The target is a bacterial SirA family protein.

Target sequence: MSETFPEHWEFDDEFDGGEETCGRVIINLYTYLKPMPPGYRILLISKDPAAPYEFPAWCRMTGNALLDMSHPYYLVEYKPQLKKE

Starting nanobody, numbered sequentially along the chain: QVQLVETGGGLVQAGGSLRLSCAASGNISYIHIMGWFRQAPGKQRELVAAILIDGGTNYADSVKGRFTISRDNTKGSVYLQMNSLKPEDTAVYYCAALTLSRSGRLEQYWGRGTQVTVSS

In silico complex, binder last:
Amino acid sequence: MSETFPEHWEFDDEFDGGEETCGRVIINLYTYLKPMPPGYRILLISKDPAAPYEFPAWCRMTGNALLDMSHPYYLVEYKPQLKKE
Amino acid sequence: QVQLVETGGGLVQAGGSLRLSCAASGNISYIHIMGWFRQAPGKQRELVAAILIDGGTNYADSVKGRFTISRDNTKGSVYLQMNSLKPEDTAVYYCAALTLSRSGRLEQYWGRGTQVTVSS
């Protein structure tokens, strides 16, 4: 089966989590994304075997869009939220 | 582990208000994010609102300006104030929590759900 990984994805930046646990990666990624504009797309790279299960949950809870994934690659779109007045 | 119990659901007229509460028990010191999802008959479960580690909030576009999420850090509780309710808000509402262990593992937990019905 032919796999169409990052070559077809459109992204603005890469974030390499390497073999770090998902918890460490998301803490750093969350901070990294704060200054970025809405819609900023990042190629997240994570070799943590739990990543296919844990990153979708994090995206779901934060509202950042997980546009596509093929371990170890995750295409995430940043969707910063408006604060309550 | 973490257990989540929702309260506050019920039947309300369109334009009315409800306040949902979710109480967490167990290893609540590991809870990283709490929030609310909903599922209407025949539809996929969708995020309604979440409150993040830095106090930031995330709302579905369909509820912005009408719903407010808040938390009581001392009680491990999260609340959803739902105003200007519409029939389209009718769903089972689920509390959700995402835990982050010291070993760096993320786990998601769900409550049993509470029914919200908005009649016209």

All structures and outcomes below are computed predictions, and none has been checked by experiment.

## Candidate 1: L98I

The mutation L98I, in the nanobody's CDR3, ranked lower than the starting design. The leucine had rested against the target's helical residues W58 and M61, whereas isoleucine kept only M61. Nearby, binder residues L100 and L106 also lost some of their packing. Isoleucine branches closer to the backbone, which probably made it a poorer fit for this hydrophobic patch.

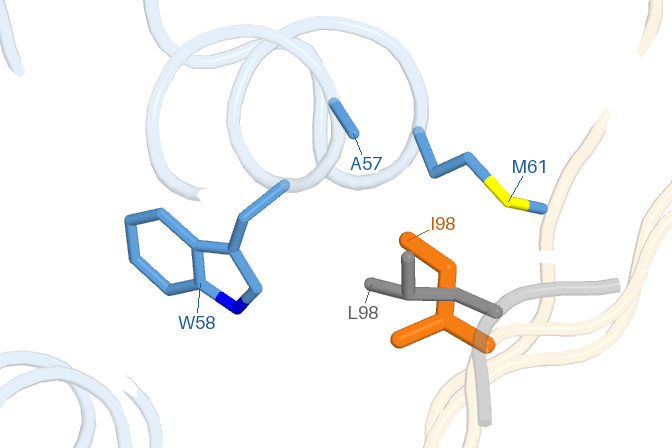
L98I beside target A57, W58 and M61, with the old side chain in gray, the new one in orange and target residues in blue. The close-ups each come from a single predicted structure, whose polar contacts are dashed; only those that persist from model to model count as bonds in the text.

## Candidate 2: R105Q

With R105Q, also in CDR3, computed binding went down. The arginine had formed salt bridges with the target's D48 and E54 and leaned against its T21. Glutamine, shorter and uncharged, found no lasting contact. A long, positive side chain seemed to suit this acidic spot, and the starting design remained the incumbent.

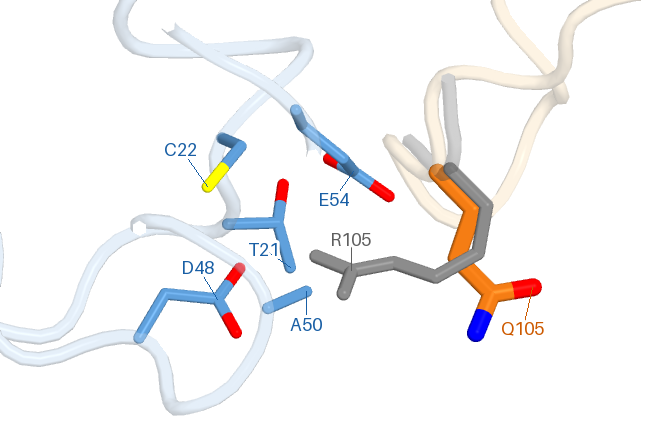
R105Q with target T21, C22, D48, A50 and E54.

## Candidate 3: L52A

Trimming a CDR2 side chain with L52A gave a candidate predicted to bind more weakly. Alanine still touched the target's Y30, as leucine had, but a lone methyl group can cover little of an aromatic ring. That may have been the cost, although contacts also shifted elsewhere: binder H32 reached the target's Y30 and W58, while binder Q108 slipped off M61.

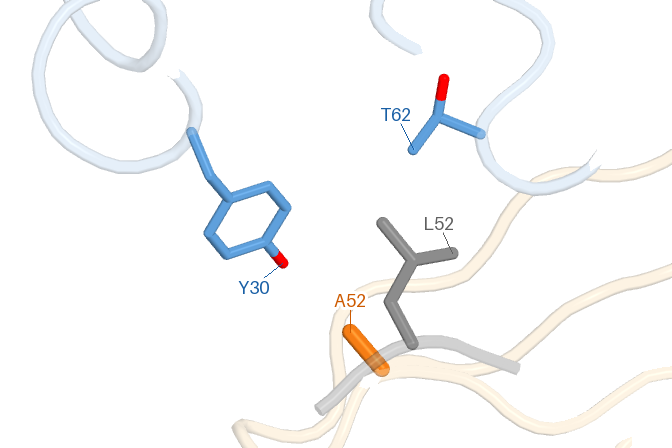
L52A near target Y30 and T62.

## Candidate 4: I33V and T57I

This candidate combined I33V in CDR1 with T57I in CDR2, and it ranked higher. Valine preserved the isoleucine's contact with target M61. At position 57, threonine had only grazed the target's Q81 and L82, but isoleucine lay against L82 and K84 and made a backbone-to-backbone hydrogen bond with L82.

A closer hold on the target's C-terminal tail was a plausible reason for the gain, but neither mutation was tried alone, so neither could be given the credit. Both were carried forward in the new incumbent.

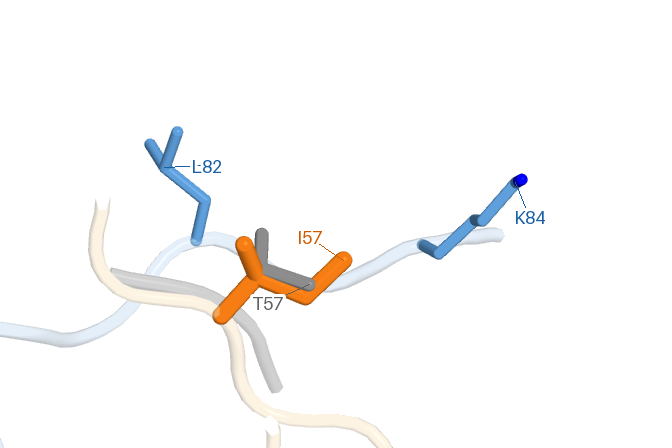
T57I alongside target L82 and K84.

## Candidate 5: N58D

The CDR2 mutation N58D ranked far lower than the incumbent. The asparagine had hydrogen-bonded to the backbone of target M61 and sat against T62. With aspartate, the nanobody could not be placed reliably on the target, so there were no new contacts to compare. Aspartate is almost the same shape, but it is negatively charged and cannot donate a hydrogen bond, so it may have been ill suited to facing backbone carbonyl oxygens.

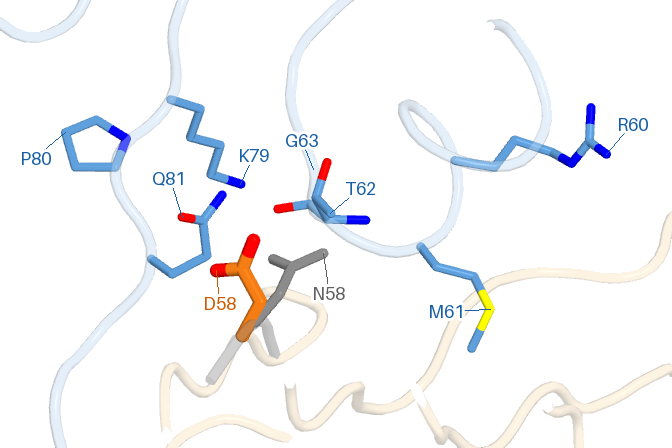
N58D laid onto the earlier design's pose, with target R60 to G63 and K79 to Q81.

## Candidate 6: R105I

Computed binding fell sharply with R105I. In this incumbent the arginine only brushed target E54, and isoleucine made no stable contact at all. The neighboring binder residue, L106, also lost its backbone hydrogen bond to E54. The arginine's faint contact hardly explained so large a drop, but the result agreed with R105Q in suggesting that positive charge mattered near this acidic patch.

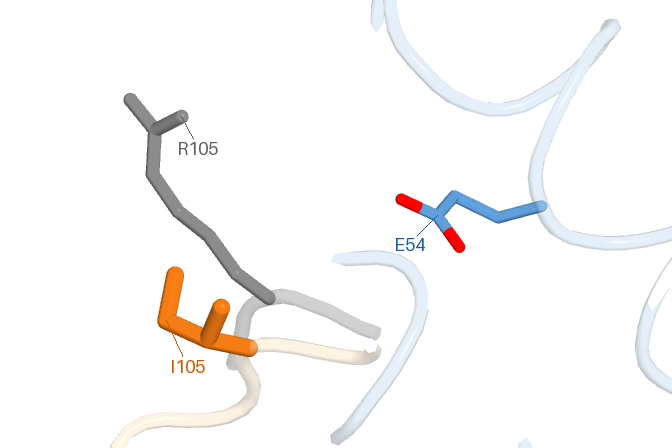
R105I next to target E54.

## Candidate 7: G104T

G104T added a side chain to the CDR3 loop and was predicted to bind worse. The glycine had formed a backbone hydrogen bond with the backbone of target G23, in a helix. Threonine lost that bond and was left skimming G23. Glycine can adopt conformations and make close approaches that a branched residue cannot, which was probably what this position needed.

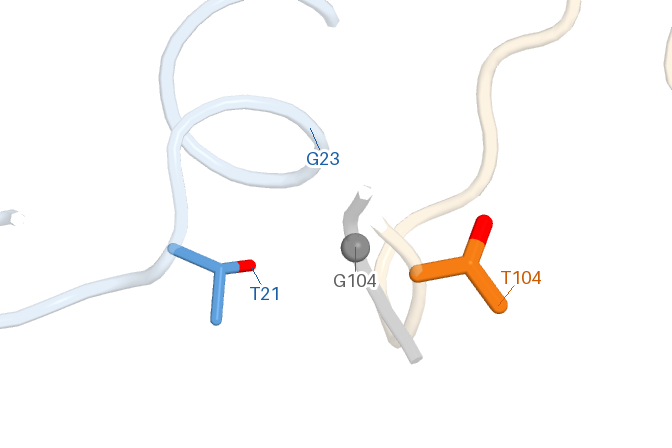
G104T near target T21 and G23.

## Candidate 8: G56I

Replacing a CDR2 glycine through G56I lowered the ranking. The glycine had been only marginally in touch with target Q81 and L82, and isoleucine reached Y30, Q81 and K83. Its neighbors in the binder gave up contacts, however: I57 came away from target K84, and N58 lost its hydrogen bond to the M61 backbone. The added bulk seemed to have unsettled the loop by more than the new packing was worth.

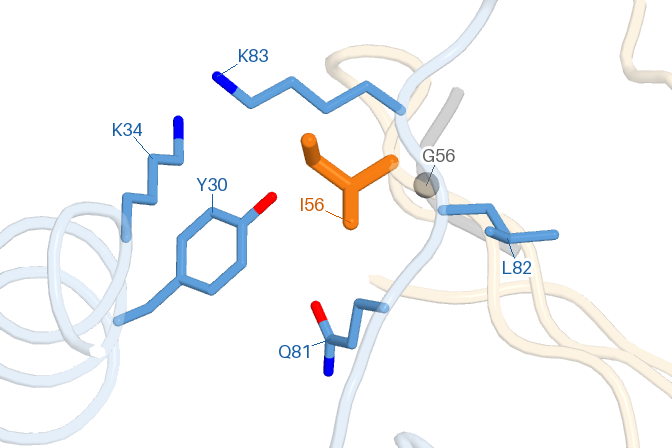
G56I among target Y30, K34, Q81, L82 and K83.

## Candidate 9: S103R

S103R, in CDR3, left computed binding essentially unchanged. Serine and arginine alike made only glancing contact with the target's loop residue T21. The added positive charge found no partner, suggesting that this side chain lay largely outside the interface. The incumbent kept its serine.

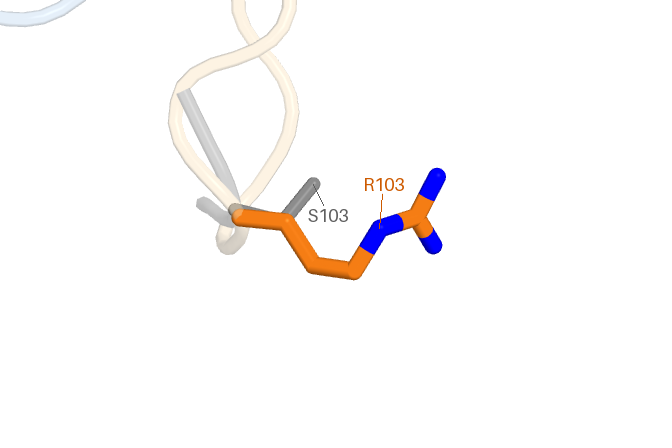
S103R, with no target residue close enough to be drawn.

## Candidate 10: Q108E

The candidate carrying Q108E in CDR3 was predicted to bind more tightly. In the incumbent, glutamine had hovered at the edge of target A57, R60 and M61. Glutamate settled against A57 and M61 and formed a salt bridge with R60. Other contacts were traded, with binder H32, R105 and L106 gaining packing and binder A50, L52 and N58 each giving something up.

Since the two side chains are nearly the same size, a negative charge opposite the target's arginine was the likeliest source of the gain. This candidate became the incumbent.

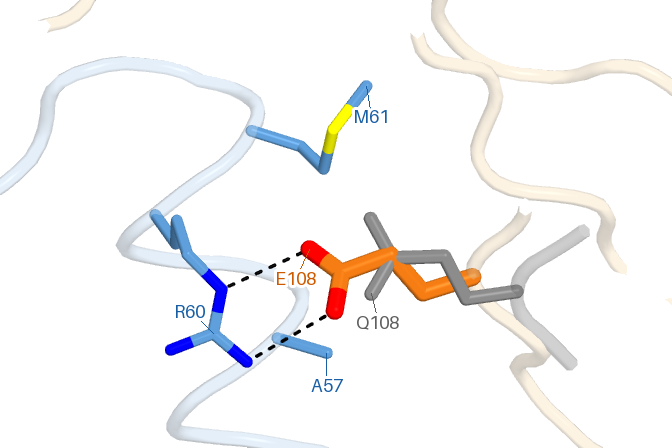
Q108E with target A57, R60 and M61.

## Candidate 11: L52F

L52F ranked about level with the incumbent. Phenylalanine kept the leucine's contact with target Y30 and extended to T62 and Q81, while binder E108 lost touch with target A57. There appeared to be room for an aromatic ring, but filling it brought no clear benefit, and leucine stayed.

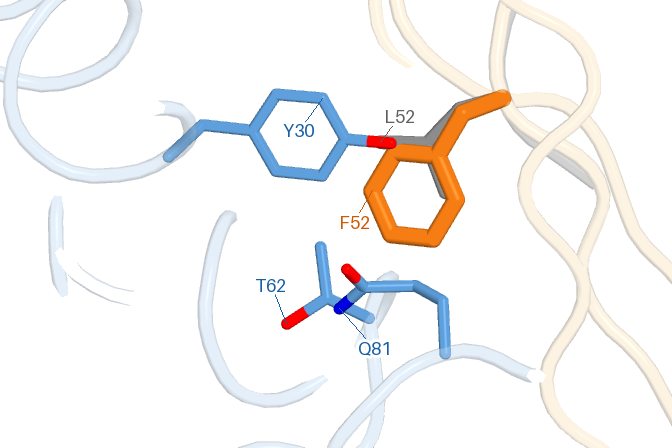
L52F beside target Y30, T62 and Q81.

## Candidate 12: N58K

Computed binding held steady with N58K. In the current incumbent, the asparagine hydrogen-bonded to the backbone of target T62 and also to K79, against which it rested. Lysine exchanged these contacts for a hydrogen bond to the backbone of target G63. Asparagine and lysine can both donate hydrogen bonds and aspartate cannot, so the results pointed to a need for a donor more than for a particular shape. The mutation was not kept.

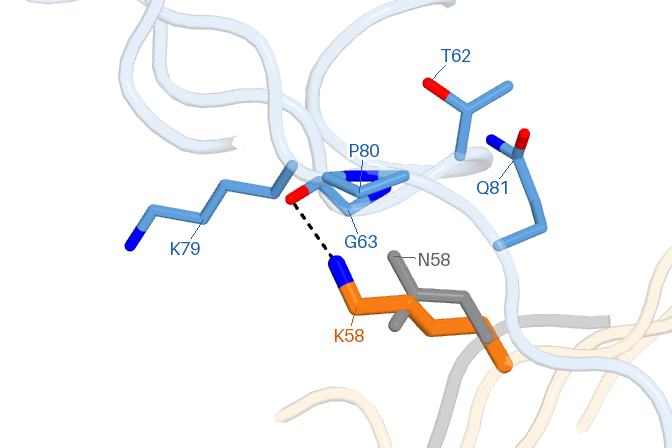
N58K with target T62, G63, K79, P80 and Q81.

## Candidate 13: H32Y

With H32Y in CDR1, computed binding went up. Histidine and tyrosine both lay against the target's helical residue I26, and no new partner appeared, so the contacts alone did not account for the improvement. The larger, less polar ring may have covered that hydrophobic side chain better. The tyrosine was carried forward in the new incumbent.

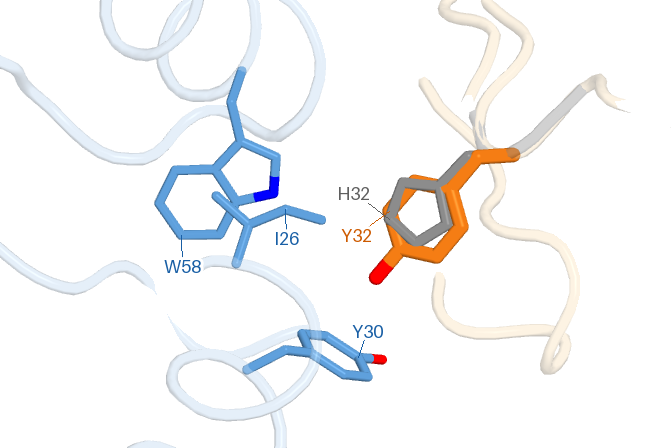
H32Y near target I26, Y30 and W58.

## Candidate 14: L100I

The CDR3 mutation L100I was predicted to weaken binding. Leucine had spanned G23 and I27, about a turn apart on a target helix. Isoleucine held on to G23 but no longer reached I27, and binder L106 lost its own contact with G23. As at position 98, moving the branch toward the backbone seemed to spoil the fit despite equal size and similar hydrophobicity.

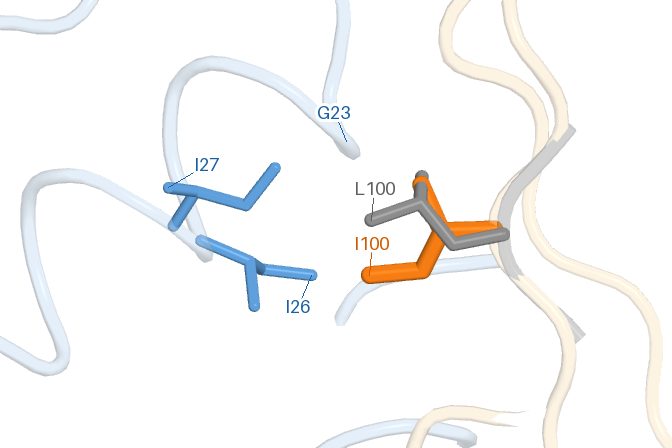
L100I against target G23, I26 and I27.

## Candidate 15: Y59Q

Y59Q, in CDR2, made no appreciable difference to the ranking. The tyrosine had bonded to target K79 through its own backbone, and glutamine preserved that hydrogen bond while adding contact with L82. Binder I57 and N58 picked up contacts too, without a net gain. A backbone bond can survive a change of side chain, which probably explained the tolerance. The incumbent stood.

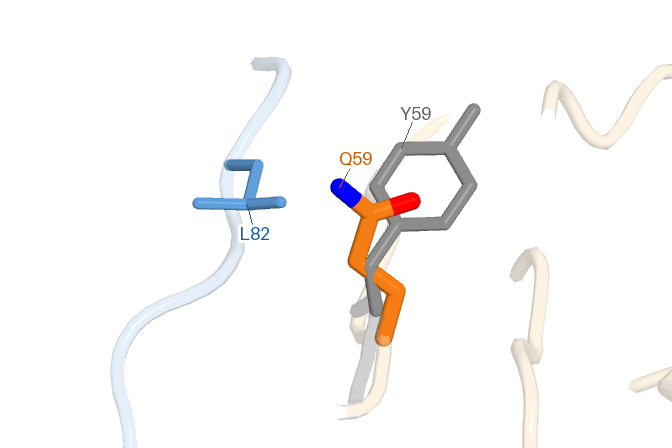
Y59Q beside target L82.

## Candidate 16: L100Y

The L100Y candidate ranked below the incumbent. Tyrosine touched the same target residues as leucine, G23 and I27, and binder R105 even gained contact with target T21, so the contacts offered no clear explanation. Taken with L100I, the result suggested that this site favored leucine's particular shape over either an earlier branch or a bulky ring.

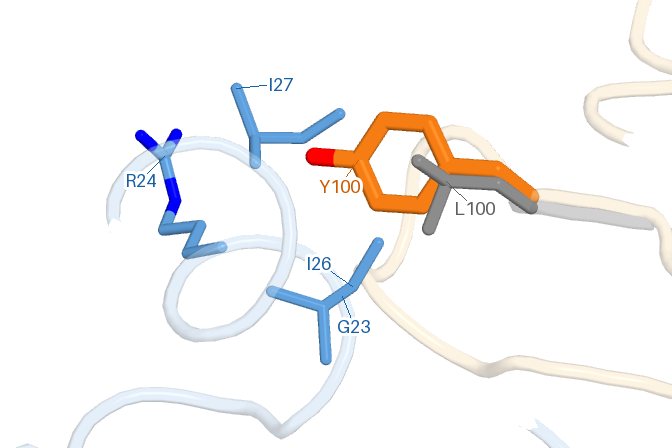
L100Y with target G23, R24, I26 and I27.

## Candidate 17: Y59F

Removing a hydroxyl group with Y59F produced a candidate predicted to bind about as well as the incumbent. Phenylalanine retained the backbone hydrogen bond to target K79 and, like glutamine before it, added contact with L82. Again the side chain seemed to matter little, and tyrosine remained.

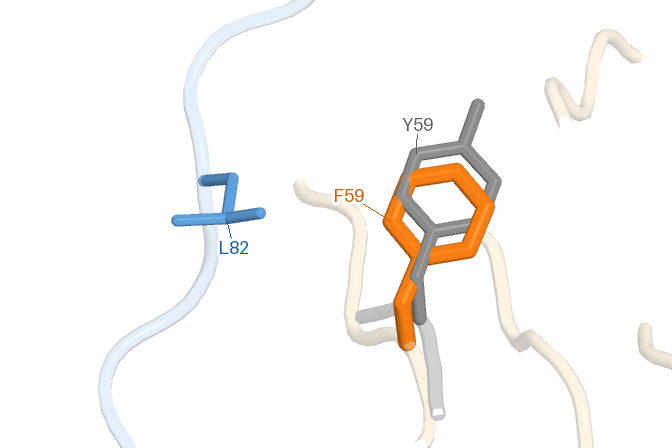
Y59F beside target L82.

## Candidate 18: L52N

L52N ranked neither clearly higher nor clearly lower. Where leucine had made nonpolar contact with target Y30, asparagine formed hydrogen bonds with Y30 and Q81. A tyrosine offers both a ring and a hydroxyl, so one kind of interaction apparently could stand in for the other. Of the replacements tried here, only the much smaller alanine had fared worse than leucine. The incumbent was unchanged.

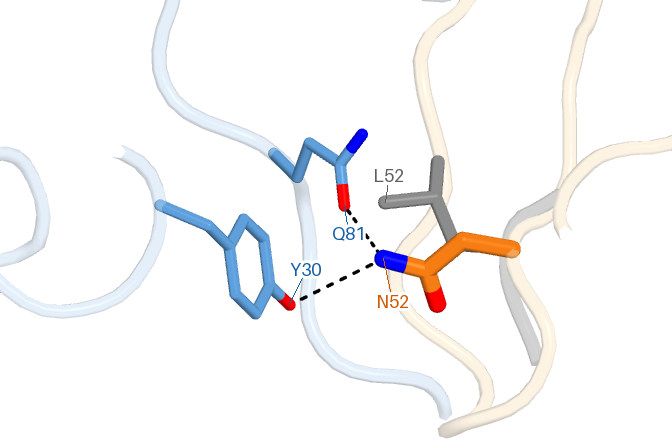
L52N with target Y30 and Q81.

## The resulting design

The best design overall was candidate 13, which carried H32Y, I33V, T57I and Q108E. It ranked far higher than the starting nanobody, and its interface was predicted with confidence.

Final sequence: QVQLVETGGGLVQAGGSLRLSCAASGNISYIYVMGWFRQAPGKQRELVAAILIDGGINYADSVKGRFTISRDNTKGSVYLQMNSLKPEDTAVYYCAALTLSRSGRLEEYWGRGTQVTVSS

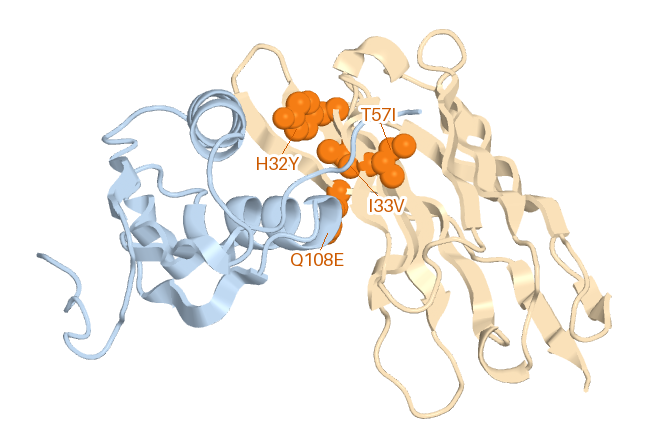
The whole final complex, with the target in pale blue, the binder in pale orange and the side chains that differ from the start as orange spheres.

## What this target wants

The predictions favored well-fitted hydrophobic side chains against the target's helices. Binder V33, F37, A96 and L98 gathered around target M61, with L98 also reaching W58. Binder Y32, L100 and L106 covered the stretch from target C22 to I27. Leucine was preferred to isoleucine at both 98 and 100, and to tyrosine at 100, while tyrosine outranked histidine at 32.

Around that core, the models favored complementary charges: binder R105 facing the target's D48 and E54, and binder E108 facing its R60. Binder D54 also paired with target K34 and hydrogen-bonded to Y30, although it was never varied.

In CDR2, the favored pattern was a hydrogen-bond donor at 58 and something larger than alanine, polar or nonpolar, at 52. Isoleucine at 57 lay along the target's tail, but its benefit was seen only together with V33. Binder positions 59 and 103 accepted the substitutions tried without gaining from them.

Above all, the predictions argued against aspartate at binder position 58 and against losing the arginine at 105. They also favored keeping the glycines at 56 and 104, where added bulk came at the expense of existing hydrogen bonds.